The target was the SET domain of histone-lysine N-methyltransferase SETD7 from Halocynthia roretzi: ELVYAAPSKIPNAGEGLYAKCDVDQDTVMAFYNGVRLKQDEVENRDWSQNSNTISLTDDIAIDVPEEYVSTDNYCASLGHKVNHSFDPNCRYDIYQHPRFGFIKCVRTIRGVSEGDELTVHYT

The starting antibody Fv, numbered sequentially along each chain, was: VH: QVELVQSGAEVKKPGESLKISCKGSGYNFNDALIGWVRQAPGKGLEWMGEILPARSESEYSPSFQGQVTISADKSISTAYLQWSSLKASDTAMYYCARTEKAVPGAQYWGQGTLVTVSS VL: DIALTQPASVSGSPGQSITISCTGTSSDTRYFNFVSWYQQHPGKAPKLMIYEALLRPSGVSNRFSGSKSGNTASLTISGLQAEDEADYYCSSDAGSPGLLVFGGGTKLTVL

Computed backbone of the complex, before any changes:
Amino acid sequence: ELVYAAPSKIPNAGEGLYAKCDVDQDTVMAFYNGVRLKQDEVENRDWSQNSNTISLTDDIAIDVPEEYVSTDNYCASLGHKVNHSFDPNCRYDIYQHPRFGFIKCVRTIRGVSEGDELTVHYT
Amino acid sequence: QVELVQSGAEVKKPGESLKISCKGSGYNFNDALIGWVRQAPGKGLEWMGEILPARSESEYSPSFQGQVTISADKSISTAYLQWSSLKASDTAMYYCARTEKAVPGAQYWGQGTLVTVSS
Amino acid sequence: DIALTQPASVSGSPGQSITISCTGTSSDTRYFNFVSWYQQHPGKAPKLMIYEALLRPSGVSNRFSGSKSGNTASLTISGLQAEDEADYYCSSDAGSPGLLVFGGGTKLTVL
Repeated sequence: ELVYAAPSKIPNAGEGLYAKCDVDQDTVMAFYNGVRLKQDEVENRDWSQNSNTISLTDDIAIDVPEEYVSTDNYCASLGHKVNHSFDPNCRYDIYQHPRFGFIKCVRTIRGVSEGDELTVHYT
Repeated sequence: QVELVQSGAEVKKPGESLKISCKGSGYNFNDALIGWVRQAPGKGLEWMGEILPARSESEYSPSFQGQVTISADKSISTAYLQWSSLKASDTAMYYCARTEKAVPGAQYWGQGTLVTVSS
Repeated sequence: DIALTQPASVSGSPGQSITISCTGTSSDTRYFNFVSWYQQHPGKAPKLMIYEALLRPSGVSNRFSGSKSGNTASLTISGLQAEDEADYYCSSDAGSPGLLVFGGGTKLTVL
């Protein structure tokens, strides 16, 4: 709602996530949601499958399955489309979602303008 | 299983160049951030900088900007820390470390590389 | 820039609980959601004990817990054991993600 996916302005980064309007610091822009996996399952599988996997707790990870990576197939949660920057305008953050429960989100760390690409430090 | 293996200890003289390595296995090297941490003898930990191998992009702590070069060769899953001219004050243990995406902490550490620079 | 202040040393007896503090120089308390804690035994690489101020990585004993209040994060070790004797570091990328800072470290002695 506050964001859209489009080709990234960052070379070799594929798609990126962009602001639809001006927003203030500390605004939740997108959710990072997906299938819950146990951490040992994530650690034991081929690590090429983990490009869109993040930790939720010490036991549980959130993964975006391959069929949901494209925006053609998965529009309800766009957090996985955010690219890395060493000078980001957003951060990953914990979020208690009323419907999805405990998830992560992309939250602004400063004001952003309409059309700005949203970025995080991948840590 | 994620593992980071660093190159062996080095004894060097001031003015010499050095390139130490950190080879990763058991993970997708291209999606990781690989950082370097210095620990001088008897001192605390210092973050030196890091690299995203997928885009060959590095960022340095202000204290280390211009003092070292961080690079990677993703074809062999290896990150590097490099000095063009060592100083005695570069004597330290150097660790590489890797973070999981969206985890603000380094879960995986190399064993360390001791660099000794003396006349 | 942010600085993280830790006590230089703390001590406790086996079975006791101890707490190590980590205080930021910024009044912006949001970055204390992202404090990490590391344990380092002599001659060994650091080990991640707590991330996101509160969470334990898999395989870390539940005797280790994190908390935060204002601009201070804390690591608490309950049921203190001899092997807990080590150096402990906090870290944060507060204020500017990607600019990682370590605290000066705390030496824990088990008496």

All structures and binding outcomes here were computed, and none was measured in an experiment.

When heavy Tyr27Ile + Val103Tyr was introduced into the starting design, the initial template, predicted binding was essentially unchanged. Heavy position 27 gave up a faint contact with target Trp47, while Tyr103 settled against target Ser55, which valine had only grazed. Neither mutation was kept.

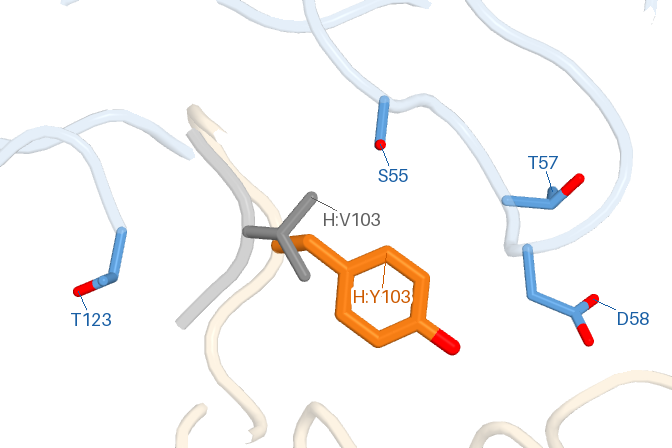
Heavy Val103Tyr near target Ser55 and Thr57, with the old side chain gray, the new one orange and target residues blue. Only one of the repeated predictions is pictured each time, with dashes for its possible hydrogen bonds; the description keeps to bonds found in a majority of the models.

For heavy Ala102Met, the predicted outcome was no change in affinity. Alanine in this CDR-H3 position rested on target Ile54 and Tyr92, its backbone hydrogen-bonded to Lys104 and Tyr122. Methionine instead met target Val42 and Trp47 and made a backbone bond to Ser55, apparently an even trade. Alanine stayed.

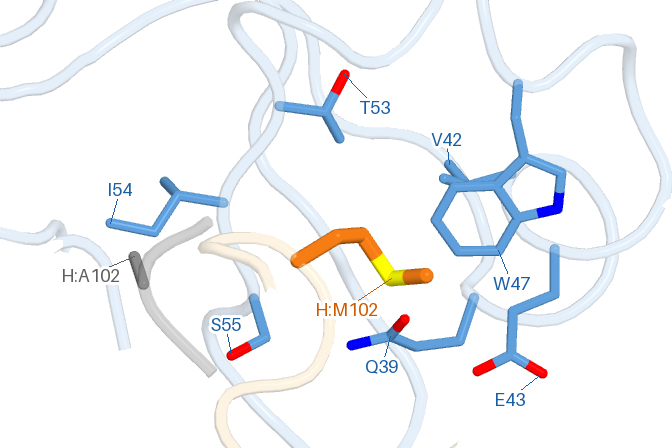
Heavy Ala102Met near target Val42, Trp47 and Ser55, with the old binder overlaid on the new pose.

With heavy Tyr108Ile + light Ser58Gly, the target was expected to be held about equally tightly. Both original residues were peripheral, the tyrosine skimming target Glu43 and Trp47 and the serine skimming Asp58. A salt bridge appeared between light Arg56 and target Asp58 without a net benefit, so the template stood.

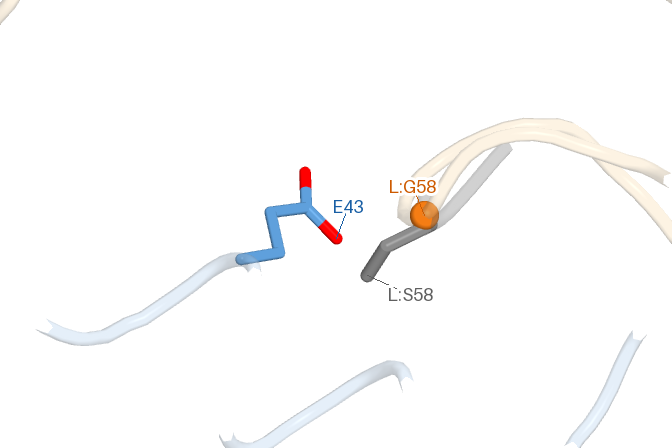
Light Ser58Gly near target Glu43, with the old binder overlaid on the new pose.

The light Pro97Lys variant was compared with the template, and its modelled binding was judged better. Proline had leaned on target Pro88 and Ile109, whereas lysine lay against Phe86, a contact heavy Glu57 lost. The backbone of light Gly98 gained a hydrogen bond to target His121, suggesting that removing the rigid proline let CDR-L3 settle differently. This variant became the template.

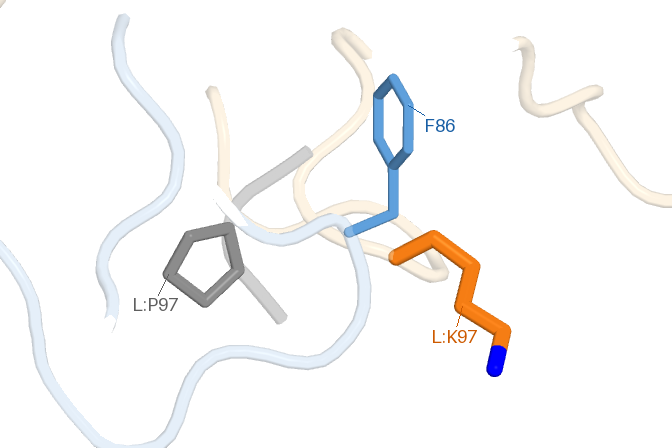
Light Pro97Lys near target Phe86, with the old binder overlaid on the new pose.

Heavy Ala32Tyr + Glu100Gln was predicted to bind more tightly than the template. Heavy position 32 had no lasting target contact in either form. Glutamate had only brushed the target, but neutral glutamine nestled against target Ser55 and hydrogen-bonded to it. Heavy Leu33 and Thr99 also engaged target Thr123, though some contacts with Trp47 and Ser51 disappeared. Both mutations were carried forward.

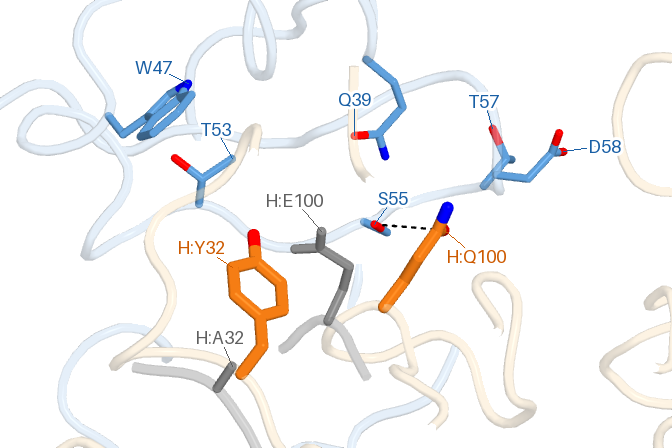
Heavy Ala32Tyr + Glu100Gln near target Thr53, Ser55 and Asp58.

When heavy Ala102Trp + light Phe34Arg was introduced, predicted binding weakened. Tryptophan reached additional target residues, including Tyr32 and Val120, while arginine exchanged phenylalanine's packing on target Arg91 for a bond to the Tyr92 backbone. Heavy Leu33 and Thr99 lost their hold on target Thr123, perhaps displaced by the bulky ring. The pair was dropped.

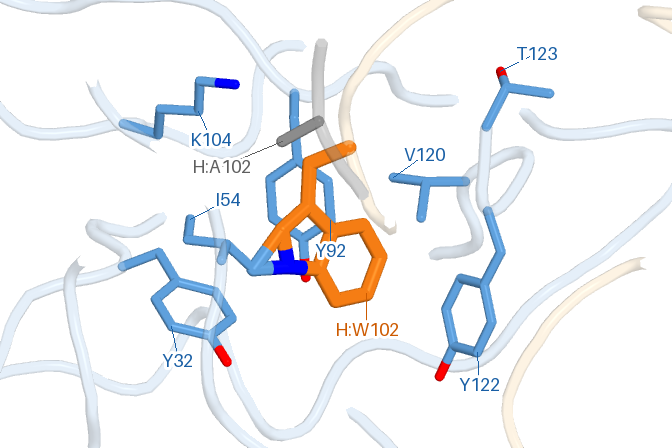
Heavy Ala102Trp among target Tyr32, Ile54, Tyr92 and Tyr122.

For heavy Tyr32Asn, the prediction was essentially unchanged affinity, and tyrosine stayed. Neither residue steadily touched the target, so the earlier gain probably owed more to heavy Gln100. However, that glutamine's bond to target Ser55 vanished here as CDR-H3 contacts rearranged, so the bond alone seemed an incomplete explanation.

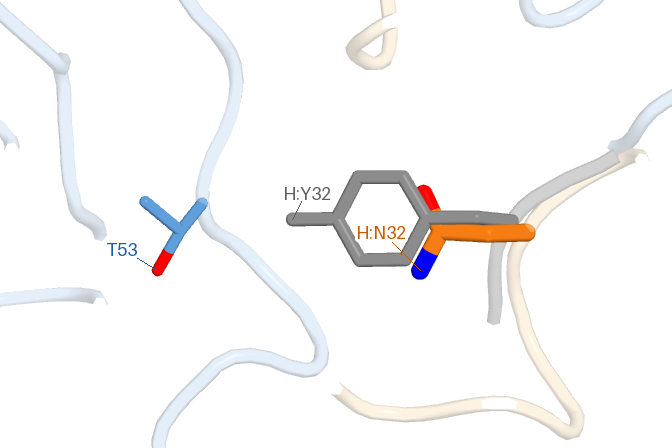
Heavy Tyr32Asn near target Thr53.

With heavy Tyr27Phe + Leu33Gln, the target was expected to be held more weakly. Either ring at heavy 27 merely grazed target Trp47. Leucine, however, had fitted against target His84, Phe86, Tyr122 and Thr123, and glutamine offered only a hydrogen bond to His84. Losing a hydrophobic partner for this aromatic patch was the likelier cost, and neither mutation was retained.

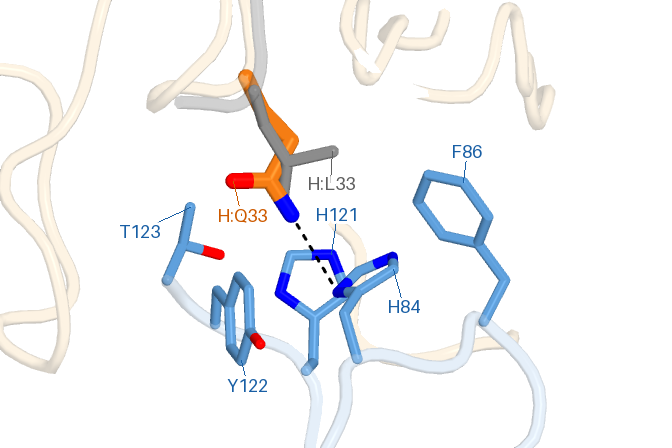
Heavy Leu33Gln near target His84, Phe86, Tyr122 and Thr123.

The heavy Gln100Asp + Lys101Gln variant was judged worse than the template in modelled binding and was set aside. The shorter, charged aspartate hardly reached target Ser55. Gln101 kept lysine's contact with target Tyr122 but lost its packing on Ile54 and its backbone pairing with Ser55. Together, they appeared to loosen CDR-H3 from this target strand.

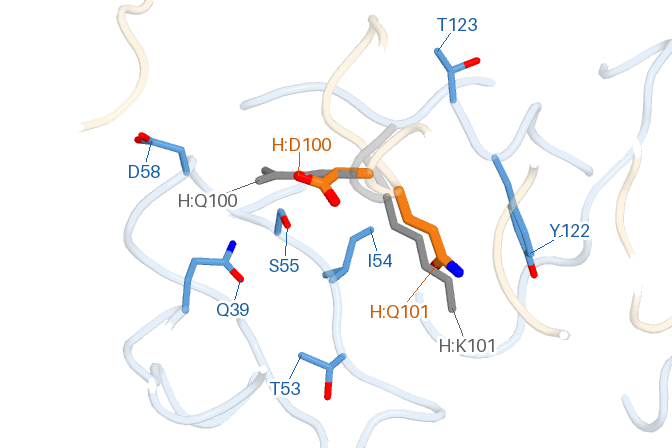
Heavy Gln100Asp + Lys101Gln near target Ile54, Ser55 and Tyr122.

Heavy Ala102Phe was predicted to bind less tightly, so alanine remained. The ring added packing on target Tyr32 and Tyr122, but the residue's backbone bonds to Tyr122 and Thr123 were lost, as was the bond from heavy Thr99 to target Thr123. A rigid ring seemed harder to accommodate than flexible methionine had been in the earlier template.

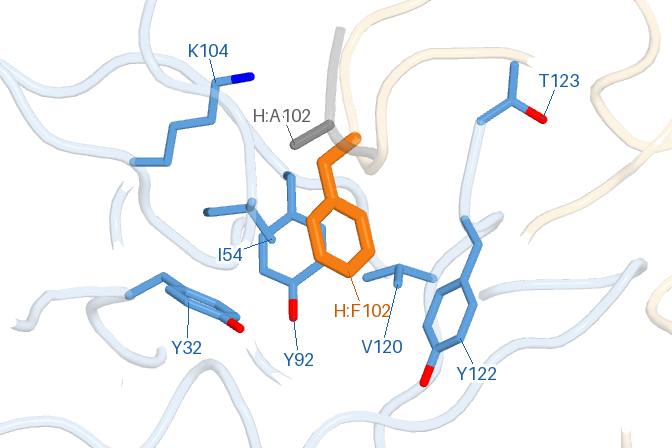
Heavy Ala102Phe among target Tyr32, Ile54, Tyr92 and Tyr122.

When heavy Arg55Phe + light Gly98Thr was introduced, predicted binding fell sharply. Phenylalanine still touched target Ile10 but could not replace arginine's hydrogen bond to the His84 backbone. Threonine lost glycine's backbone bond to target His121, and the salt bridge from light Arg30 to target Asp26 also broke. Either mutation could have contributed, and both were discarded.

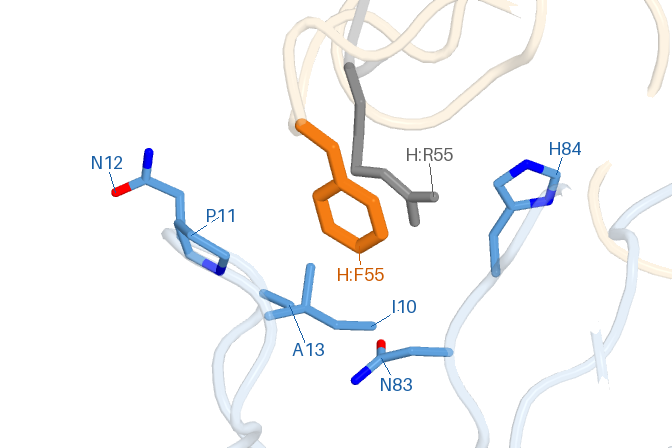
Heavy Arg55Phe near target Ile10, Ala13 and His84.

For heavy Glu50Ser + Arg55Ser, the predicted outcome was a loss of affinity. Glutamate had rested on target Phe86 and bonded to His121, while arginine had reached Ile10 and His84. The serines, presumably too short to span those gaps, retained only a glancing contact with Phe86. The template was unchanged.

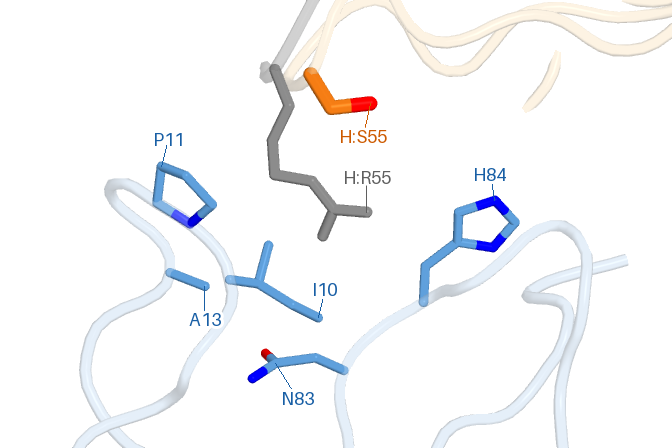
Heavy Arg55Ser near target Ile10 and His84.

With light Glu52Val, the target was expected to be held more weakly. Glutamate had formed a salt bridge with target Lys104, whereas valine found no stable partner, and heavy-chain contacts around target Thr123 shifted. As a single mutation, this step pointed to the value of that charge pair. Glutamate was kept.

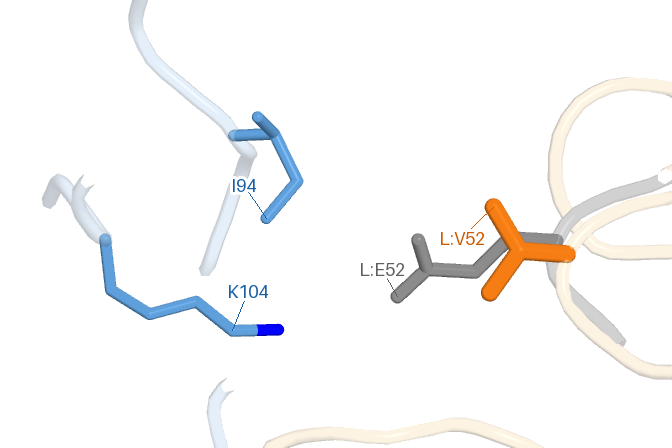
Light Glu52Val near target Ile94 and Lys104.

The heavy Val103Leu + light Phe34Leu variant was judged equivalent to the template in computed binding and was not adopted. Heavy Leu103 covered target Ser55 and Thr57 just as valine had. Light position 34 lost its contact with target Arg91, which suggested that this contact was dispensable or its loss offset.

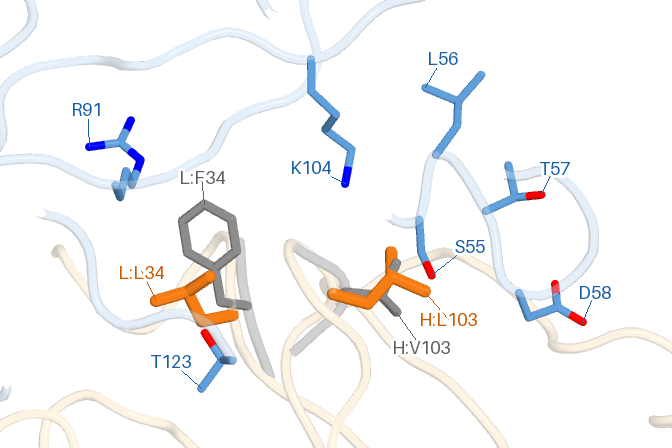
Heavy Val103Leu + light Phe34Leu near target Ser55, Thr57 and Arg91.

Heavy Leu52Tyr + Val103Ile was predicted to bind more tightly. Tyrosine preserved leucine's contact with target His84 and extended to Tyr122, plausibly a better match for that aromatic surface. Isoleucine stayed on target Ser55 and Thr57. Elsewhere, heavy Asn28 met target Trp47, while light Leu99 left target Phe86. The two mutations entered the template together, their separate contributions unresolved.

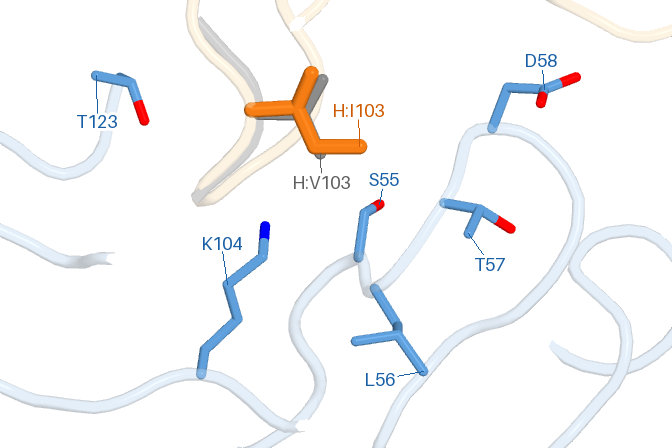
Heavy Val103Ile near target Ser55 and Thr57.

When heavy Ser58Thr was introduced, predicted binding stayed about the same. Both small hydroxyl side chains only skimmed target Phe86, so the extra methyl group apparently had little to offer. Heavy Asn28 slipped off target Trp47 without evident cost, and serine was retained.

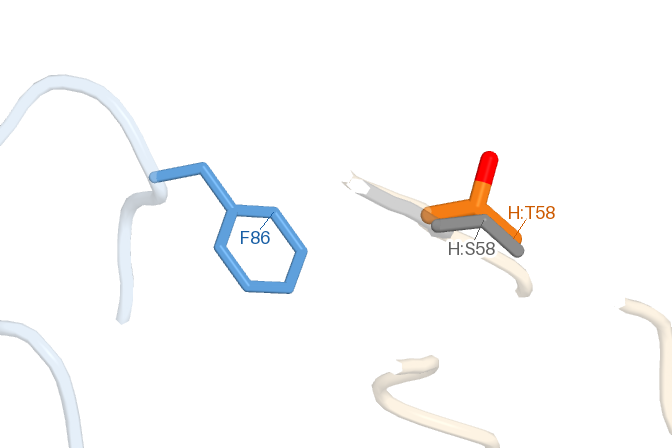
Heavy Ser58Thr near target Phe86.

For heavy Asn28Val + Glu57Tyr, the prediction was a large loss of affinity, and the pair was rejected. Valine still lay on target Trp47 and tyrosine on Phe86, like the residues they replaced, and heavy Gln100 even gained a bond to target Gln39. The contacts did not explain the drop.

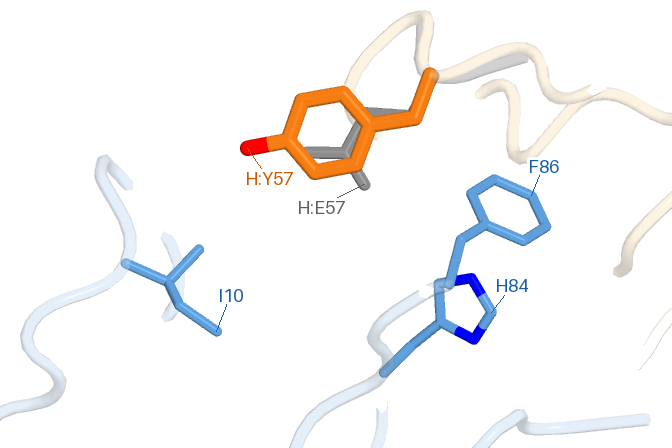
Heavy Glu57Tyr near target Ile10, His84 and Phe86.

The best design overall combined heavy Ala32Tyr + Leu52Tyr + Glu100Gln + Val103Ile with light Pro97Lys. Its predicted binding was far better than the start's, although confidence in the modelled interface was only moderate. Its sequence was: VH: QVELVQSGAEVKKPGESLKISCKGSGYNFNDYLIGWVRQAPGKGLEWMGEIYPARSESEYSPSFQGQVTISADKSISTAYLQWSSLKASDTAMYYCARTQKAIPGAQYWGQGTLVTVSS VL: DIALTQPASVSGSPGQSITISCTGTSSDTRYFNFVSWYQQHPGKAPKLMIYEALLRPSGVSNRFSGSKSGNTASLTISGLQAEDEADYYCSSDAGSKGLLVFGGGTKLTVL

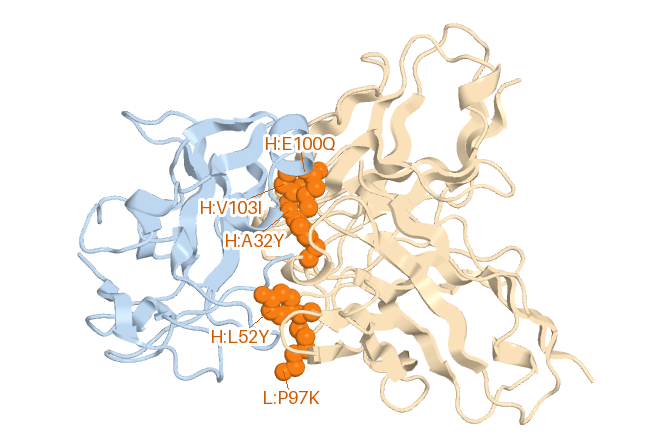
The final complex, with the target pale blue, the binder pale orange and side chains that differ from the start as orange spheres.

The predictions favored a CDR-H3 lying closely along target Ile54 to Thr57 and against Tyr122 and Thr123. That meant threonine at heavy 99, glutamine at 100, lysine at 101, a small alanine at 102 with its backbone bonds intact, and a branched hydrophobic residue at 103. The target's His84, Phe86 and Tyr122 patch was best served by heavy Leu33 and Tyr52 and light Lys97. Around these, the models preferred long polar partners: heavy Glu50 for target His121, heavy Arg55 for the target His84 backbone, and light Glu52 for target Lys104.

The clearest predicted liabilities were an aromatic ring at heavy 102 and removal of the acid at light 52. Paired mutations also argued, less specifically, against a polar residue at heavy 33, shorter side chains at heavy 50, 55, 100 and 101, replacing light Gly98, and heavy Asn28Val + Glu57Tyr. Extra bulk tended to fare poorly when it came at the expense of hydrogen bonds involving the backbone.